Engineer: The target is a UPF0033 domain-containing protein from Micrococcales: MNESPDLDARGLLCPLPVIRLARLARDLPPGSALLVLADDPAAESDIPAWARMRGHEVRLERRGGHTAYTVVLG

The starting nanobody, numbered sequentially along its chain, is: EVQLVESGGGLVQPGRSLTLSCAASGFTSPLLLLGWYRQAPGKQRELVAAIFLGRPIYADSVKGRFTISRDNAKNSIYLQMNSLRPEDTALYYCAAIDLVTADEYWGQGTQVTVSS

Folding the sequences together gives this model.
Amino acid sequence: MNESPDLDARGLLCPLPVIRLARLARDLPPGSALLVLADDPAAESDIPAWARMRGHEVRLERRGGHTAYTVVLG
Amino acid sequence: EVQLVESGGGLVQPGRSLTLSCAASGFTSPLLLLGWYRQAPGKQRELVAAIFLGRPIYADSVKGRFTISRDNAKNSIYLQMNSLRPEDTALYYCAAIDLVTADEYWGQGTQVTVSS
């Protein structure tokens, strides 16, 4: 399994991670799976809220220094 | 047509208050991020405050001093700036980011200058 993220948003503060993710998702087809890394705690609220509104699935995994989000586009 | 109309900038003394206004029109997106950004000479543009899904977001440097609010009937946002400091001097931009399309819309900016 490759740990290279599709979006590395570590070091970015709210609302930048969700903005970058929205840009990335715009150009990808439904069914795409994206790995996103972010360390701003607000992303744990923002990314799931965005995904819900767009019909995407999201799972998160806290990794001590950041959180990894697996987003499957709907 | 999408438009952002800013107002309220000016010259004020340290410790005083100022209110910025931004009227947004032509937007129909359910995922619109409306907010204020600022840029001081020689510095990068930075977020000041925004509203996302009804939740206000503030830069650490302005928490407790600035308050963002929204008038949904007019689709307008306001930035109440209290306890102004010389470091708040910047060109303040109203911005709308449509998170469905990833399009960004920026106002022309309004200058806020805080000095004695």

Analyst: All structures and binding effects here are computed predictions, not measurements.

Engineer: Is the L53F/A102V candidate a better binder than the starting nanobody?

Analyst: Yes, it's predicted to be better, and it becomes the current lead. The start has no reliable placement on the target. Now Phe53 in CDR2 rests against target Ala49, Trp50 and Met53, while Val102 in CDR3 meets target Ala22 and Arg23. Both add nonpolar surface, which plausibly suits these helical patches, though their contributions can't be separated.

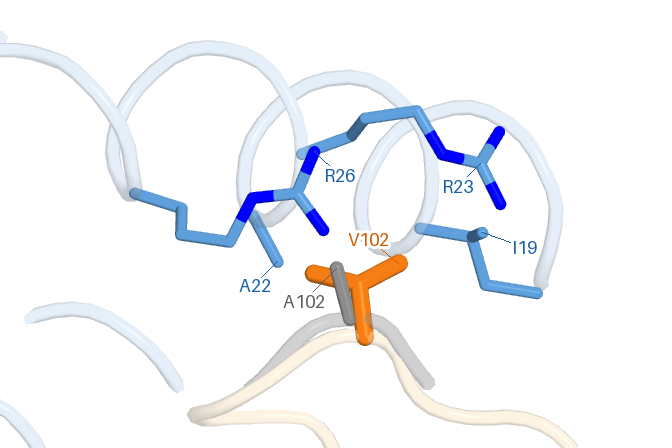
A102V beside target Ala22 and Arg23, with the old side chain gray, the new one orange and target residues blue. The close-ups each come from a single predicted structure, whose polar contacts are dashed; the description keeps to bonds found in a majority of the models.

Engineer: Say whether R55H raises binding.

Analyst: It doesn't; it lowers predicted binding. Arg55 in CDR2 forms a salt bridge with target Asp46, and with histidine the binder's placement becomes uncertain. Histidine is shorter and mostly neutral, so it probably serves that carboxylate less well.

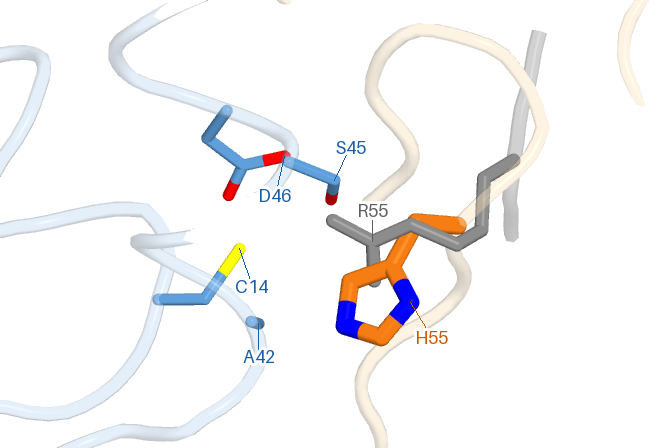
R55H near target Ala42, Ser45 and Asp46.

Engineer: Does F53L/R55Y reduce how well the binder holds onto the target?

Analyst: Yes, the modelled hold is greatly reduced. The candidate replaces both the ring lying on target Ala49, Trp50 and Met53 and the charge paired with target Asp46. No dependable complex emerges, so what the new residues do is unknown, and neither can be blamed alone.

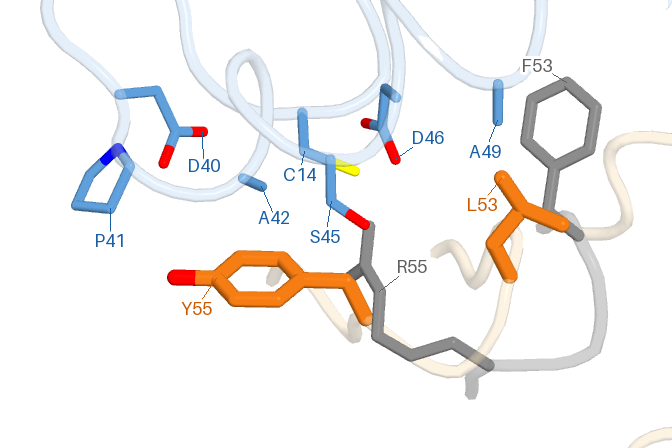
F53L/R55Y near target Cys14, Asp46 and Ala49.

Engineer: Is the F52M/F53R version a better binder than the current lead?

Analyst: No, it's predicted to be poorer, with no settled binding position. In the lead, Phe52 covers target Cys14, Pro15, Val18 and Asp46, and Phe53 lies on the patch around target Trp50. Swapping these CDR2 rings for flexible chains, one of them charged, probably fits this largely nonpolar surface less well.

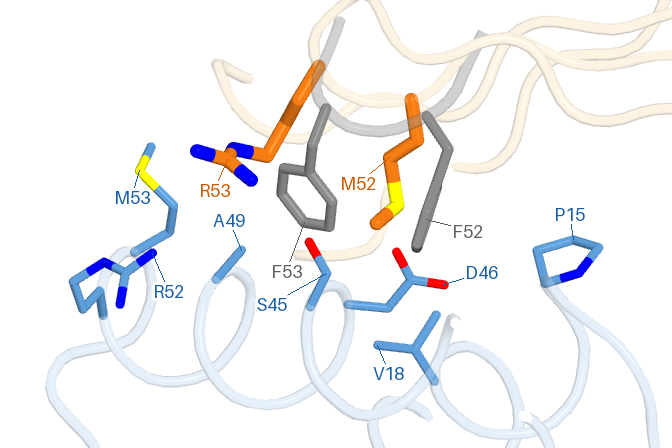
F52M/F53R among target Pro15, Val18, Asp46 and Met53.

Engineer: Say whether L31N/R55N raises binding.

Analyst: It doesn't; computed binding falls, and the arrangement of the complex becomes unclear. The lead's Leu31, in CDR1, touches target Met53 and Arg54, while its Arg55 pairs with target Asp46. Asparagine offers neither leucine's greasy surface nor arginine's reach and charge, so either mutation could contribute.

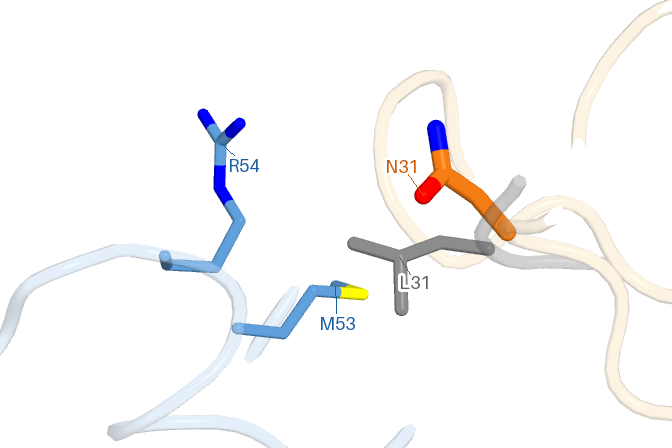
L31N beside target Met53 and Arg54.

Engineer: Does L31I reduce the binder's hold?

Analyst: No, the predicted hold becomes much firmer, and L31I joins the current lead. Unlike Leu31, which touches target Met53 and Arg54, Ile31 makes no lasting contact. The gains appear elsewhere: binder Leu32 and Phe53 reach target Val18, and binder Ile57 reaches target Pro15. Isoleucine branches closer to the backbone, so it may reshape CDR1 and let the binder seat better.

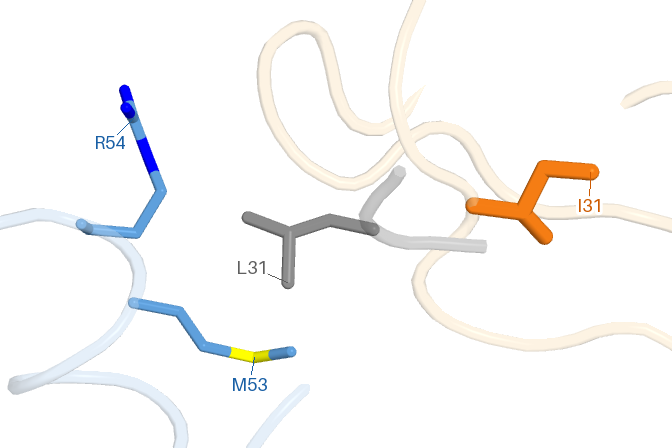
L31I with target Met53 and Arg54.

Engineer: Is the L99F/V102Q candidate a better binder than the current lead?

Analyst: No, it's expected to be far poorer. In CDR3, Phe99 keeps leucine's contacts with target Met53 and Arg54 and adds Trp50, and the backbones of binder Phe99 and Val100 gain hydrogen bonds to that arginine. Gln102 still meets target Ala22 and Arg23. However, binder Leu32, Phe52 and Phe53 lose target Val18, Asp46 and Ala49, respectively. Local gains may come at the expense of the other loops' fit.

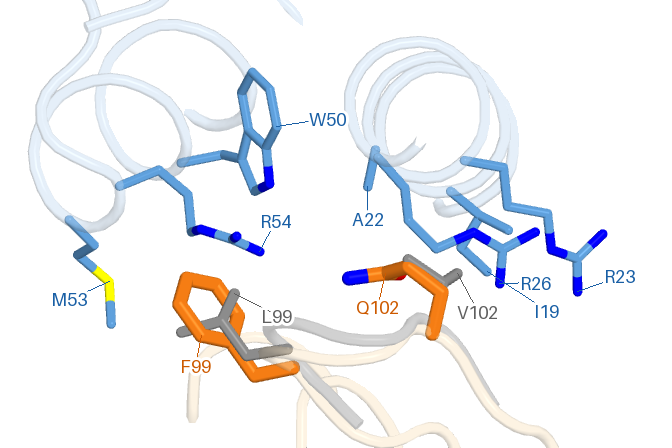
L99F/V102Q among target Ala22, Arg23, Trp50, Met53 and Arg54.

Engineer: Say whether F52N/T101D raises binding.

Analyst: It doesn't; it lowers modelled binding sharply. Asn52 hydrogen-bonds to target Asp46 but gives up phenylalanine's broad packing there and across Cys14, Pro15 and Val18. Asp101 retains threonine's backbone hydrogen bond to target Arg26. Binder Leu99 gains target Trp50, while binder Leu32 loses target Val18. The missing ring is a likely cause, though it isn't isolated.

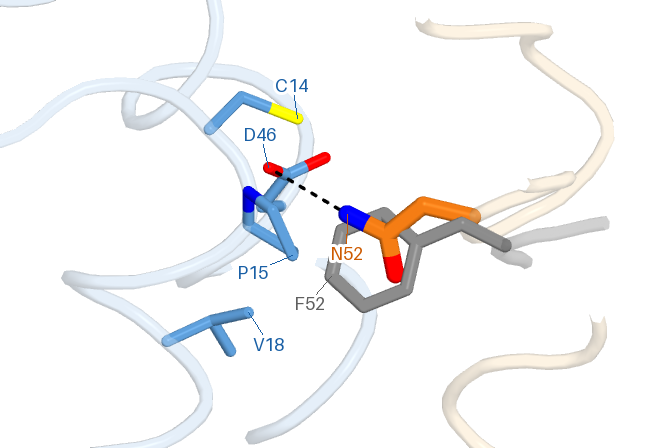
F52N beside target Cys14, Pro15, Val18 and Asp46.

Engineer: Does R55V/V102M weaken the hold on the target?

Analyst: Yes, the computed hold is much weaker. Val55 loses the salt bridge to target Asp46 and finds no stable partner. Met102 adds target Ile19 to the existing Ala22 and Arg23 contacts, while binder Leu32 leaves target Val18. Losing the charge pair may matter, as may the longer chain at binder position 102.

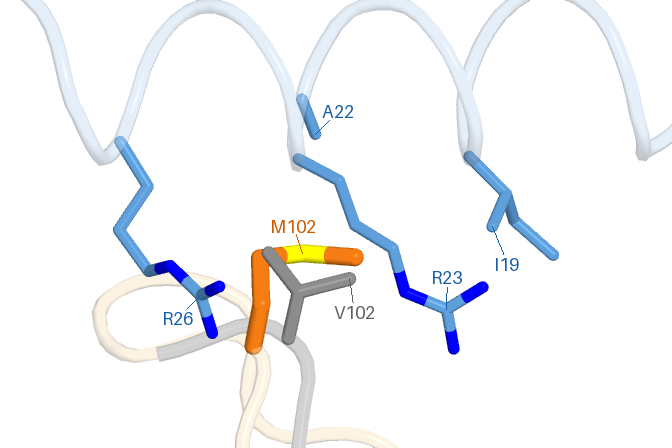
V102M near target Ile19, Ala22 and Arg23.

Engineer: Is the T101Y/V102W version better than the current lead?

Analyst: No, it's predicted to bind far more poorly, and it can't be placed reliably. In the lead, Thr101 bonds through its backbone to target Arg26, and Val102 sits against target Ala22 and Arg23. Adjacent large aromatics may be too bulky for this close approach to the helix.

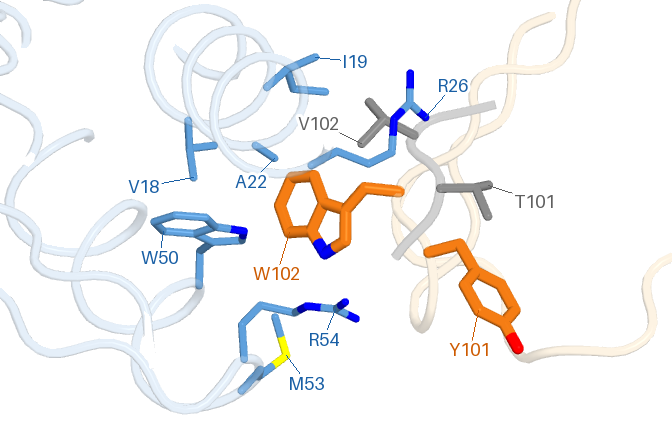
T101Y/V102W near target Ile19, Ala22, Arg26 and Trp50.

Engineer: Say whether I97W/T101Y raises binding.

Analyst: It doesn't; predicted binding drops steeply. Trp97 in CDR3 touches target Ile19 just as isoleucine does, and Tyr101 keeps the backbone hydrogen bond to target Arg26. The contacts don't explain the drop, although the extra bulk could strain the loop.

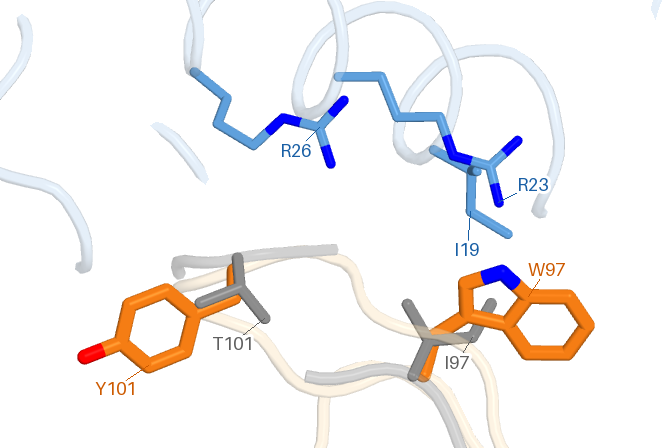
I97W/T101Y beside target Ile19, Arg23 and Arg26.

Engineer: Does F53L/V100E reduce how well the binder holds on?

Analyst: No, the modelled hold becomes firmer, and both mutations enter the current lead. Leu53 keeps target Val18, Asp46 and Trp50 but lets go of Ala49 and Met53, and binder Leu32 loses its packing against target Val18. Glu100 lies against target Arg54, as valine does. Its negative charge may suit that arginine-rich area, but no salt bridge appears, and the contacts alone don't account for the gain.

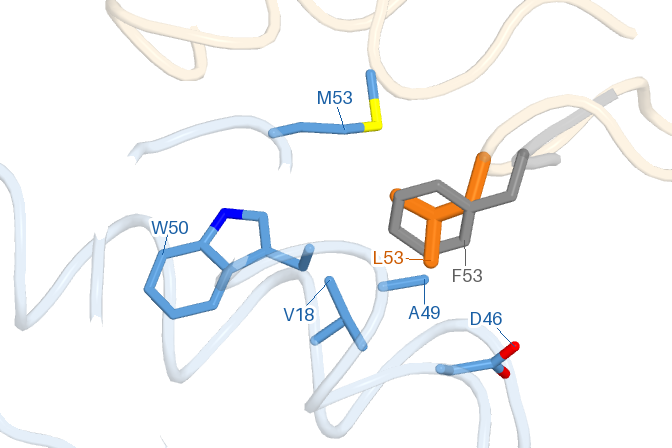
F53L among target Val18, Asp46, Ala49, Trp50 and Met53.

Engineer: Is the I97V/V102G candidate a better binder than the current lead?

Analyst: No, it's expected to be poorer. Val97 still touches target Ile19, while Gly102 trades packing on target Ala22 and Arg23 for a backbone hydrogen bond to Arg23. Binder Asp103 gains a salt bridge to target Arg26, Glu100 a backbone bond to target Arg54, and Leu32 a contact with target Val18. Meanwhile, binder Leu47 and Leu53 lose target Pro15 and Val18, respectively. The new polar links apparently don't repay the lost packing.

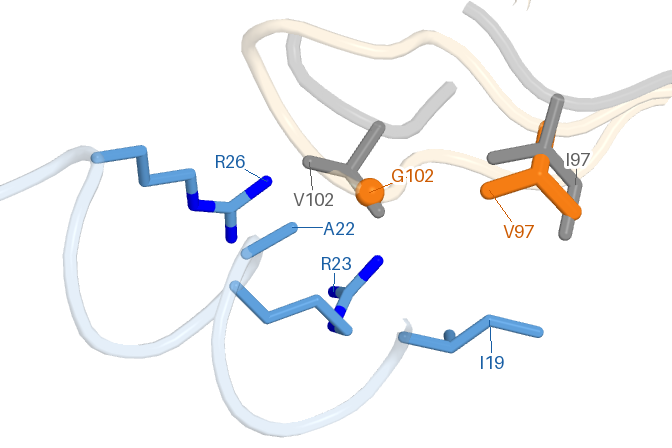
I97V/V102G near target Ile19, Ala22, Arg23 and Arg26.

Engineer: Say whether L32N/I97E raises binding.

Analyst: It doesn't; computed binding is far lower, with no trustworthy placement. The lead's Leu32, in CDR1, only grazes target Val18, Ile19 and Trp50, while its Ile97 rests on target Ile19. An amide and a carboxylate would probably be costly to strip of water against such a hydrophobic patch.

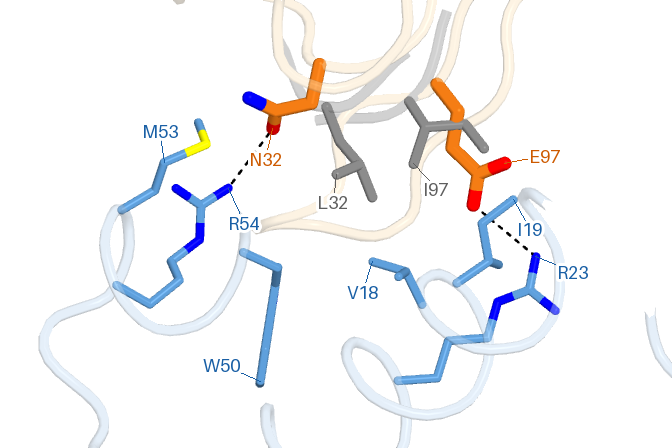
L32N/I97E near target Val18, Ile19, Arg23 and Trp50.

Engineer: Does I31P/G54L loosen the binder's hold?

Analyst: No, the predicted hold is essentially unaffected, so the current lead stays. Pro31, like isoleucine, has no persistent target partner. Leu54 in CDR2 reaches target Met53, which glycine doesn't, but the pair brings no net benefit despite that added contact.

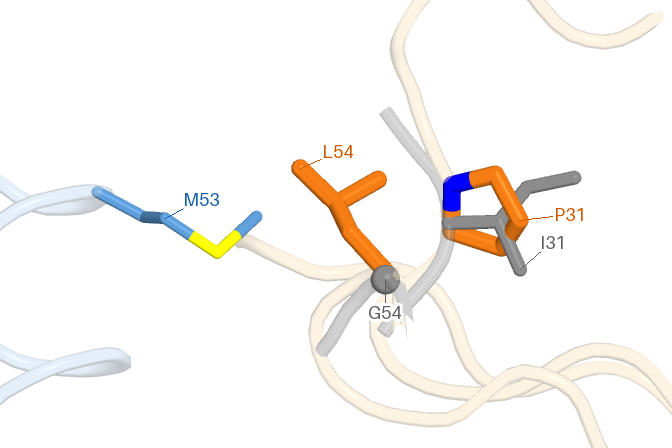
I31P/G54L with target Met53.

Engineer: Is the V102D version a better binder than the current lead?

Analyst: No, it's predicted to be far poorer. Asp102 stays against target Arg23 and even forms a salt bridge with it, but loses target Ala22, and binder Glu100 slips off target Arg54. Because this mutation stands alone, it suggests quite directly that nonpolar fit matters more here than complementary charge.

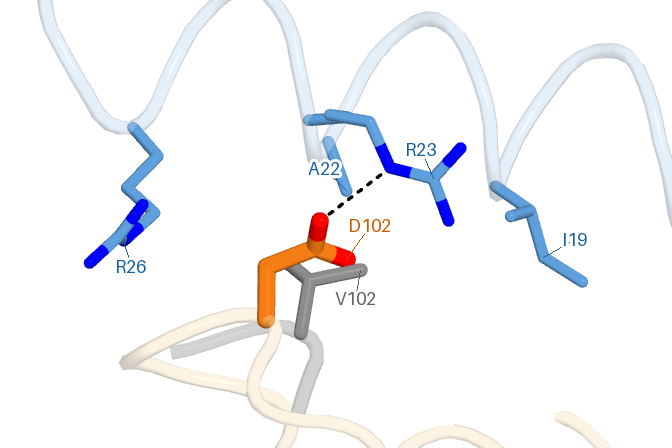
V102D beside target Ala22, Arg23 and Arg26.

Engineer: Say whether R55Y/E100L raises binding.

Analyst: It doesn't; modelled binding is about flat, and neither mutation is kept. Tyr55 replaces the salt bridge to target Asp46 with a hydrogen bond, Leu100 still lies against target Arg54, and binder Leu53 shifts from target Val18 to Met53. A neutral donor can apparently serve target Asp46 here, although R55Y fares badly alongside F53L in an earlier lead, so context seems to matter.

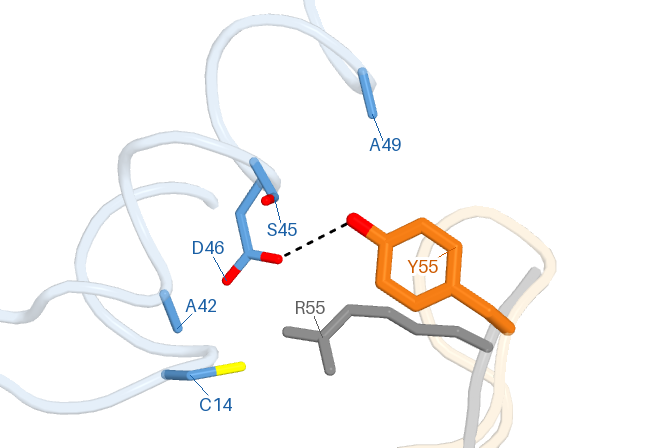
R55Y near target Ala42, Ser45 and Asp46.

Engineer: Does F52W/I57V reduce the hold on the target?

Analyst: Yes, the expected hold is greatly reduced. Trp52 keeps phenylalanine's partners and adds target Ile19 and a hydrogen bond to target Asp46. But Val57, also in CDR2, loses isoleucine's contact with target Cys14 and Pro15. That loss, crowding by the larger ring, or both could be responsible.

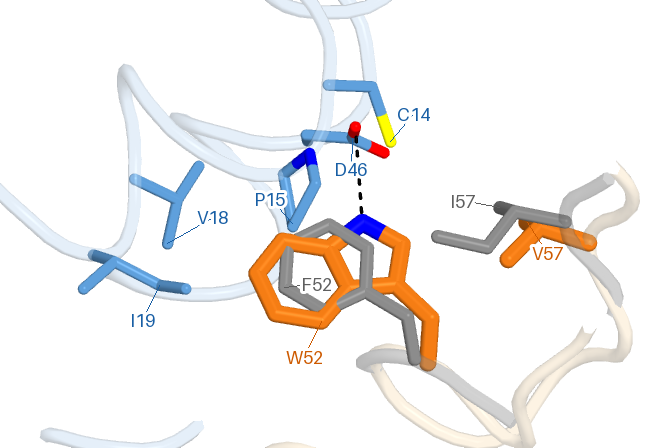
F52W/I57V among target Cys14, Pro15, Val18, Ile19 and Asp46.

Engineer: Which candidate is best overall?

Analyst: The one carrying L31I/V100E/A102V, with position 53 back to its original leucine. It has a confidently modelled interface and is predicted to bind far better than the start: EVQLVESGGGLVQPGRSLTLSCAASGFTSPILLLGWYRQAPGKQRELVAAIFLGRPIYADSVKGRFTISRDNAKNSIYLQMNSLRPEDTALYYCAAIDLETVDEYWGQGTQVTVSS

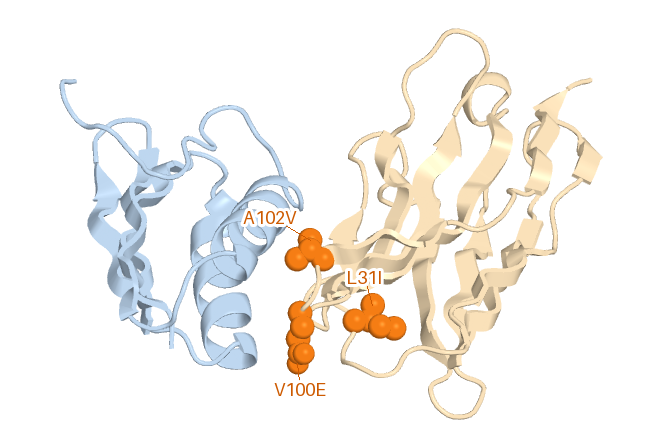
The final complex, with the target pale blue, the binder pale orange and side chains that differ from the start as orange spheres.

Engineer: What does this target want from a binder?

Analyst: The predictions favor hydrophobic cover from target Cys14 to Ile19. Binder Leu33, framework Leu47, Phe52 and Ile57 gather around target Pro15, Phe52 and Leu53 cover target Val18, and Ile97 meets target Ile19. Along the target helices, they favor a compact nonpolar Val102 against target Ala22 and Arg23, and Leu99 against target Met53 and Arg54. Isoleucine is preferred to leucine at binder position 31, apparently for indirect reasons.

Around that packing, they favor a long hydrogen-bond donor at binder position 55 for target Asp46: arginine, or tyrosine in some settings. Binder Glu104 pairs with target Arg23, the Thr101 backbone bonds to target Arg26, and Glu100 lies on target Arg54, though its charge may be dispensable.

They disfavor aspartate at binder position 102 and, judging from paired mutations, polar replacements for Phe52 or Ile97 and added aromatic bulk in CDR3. An extra hydrogen bond or salt bridge tends not to improve predicted binding when existing packing is lost with it.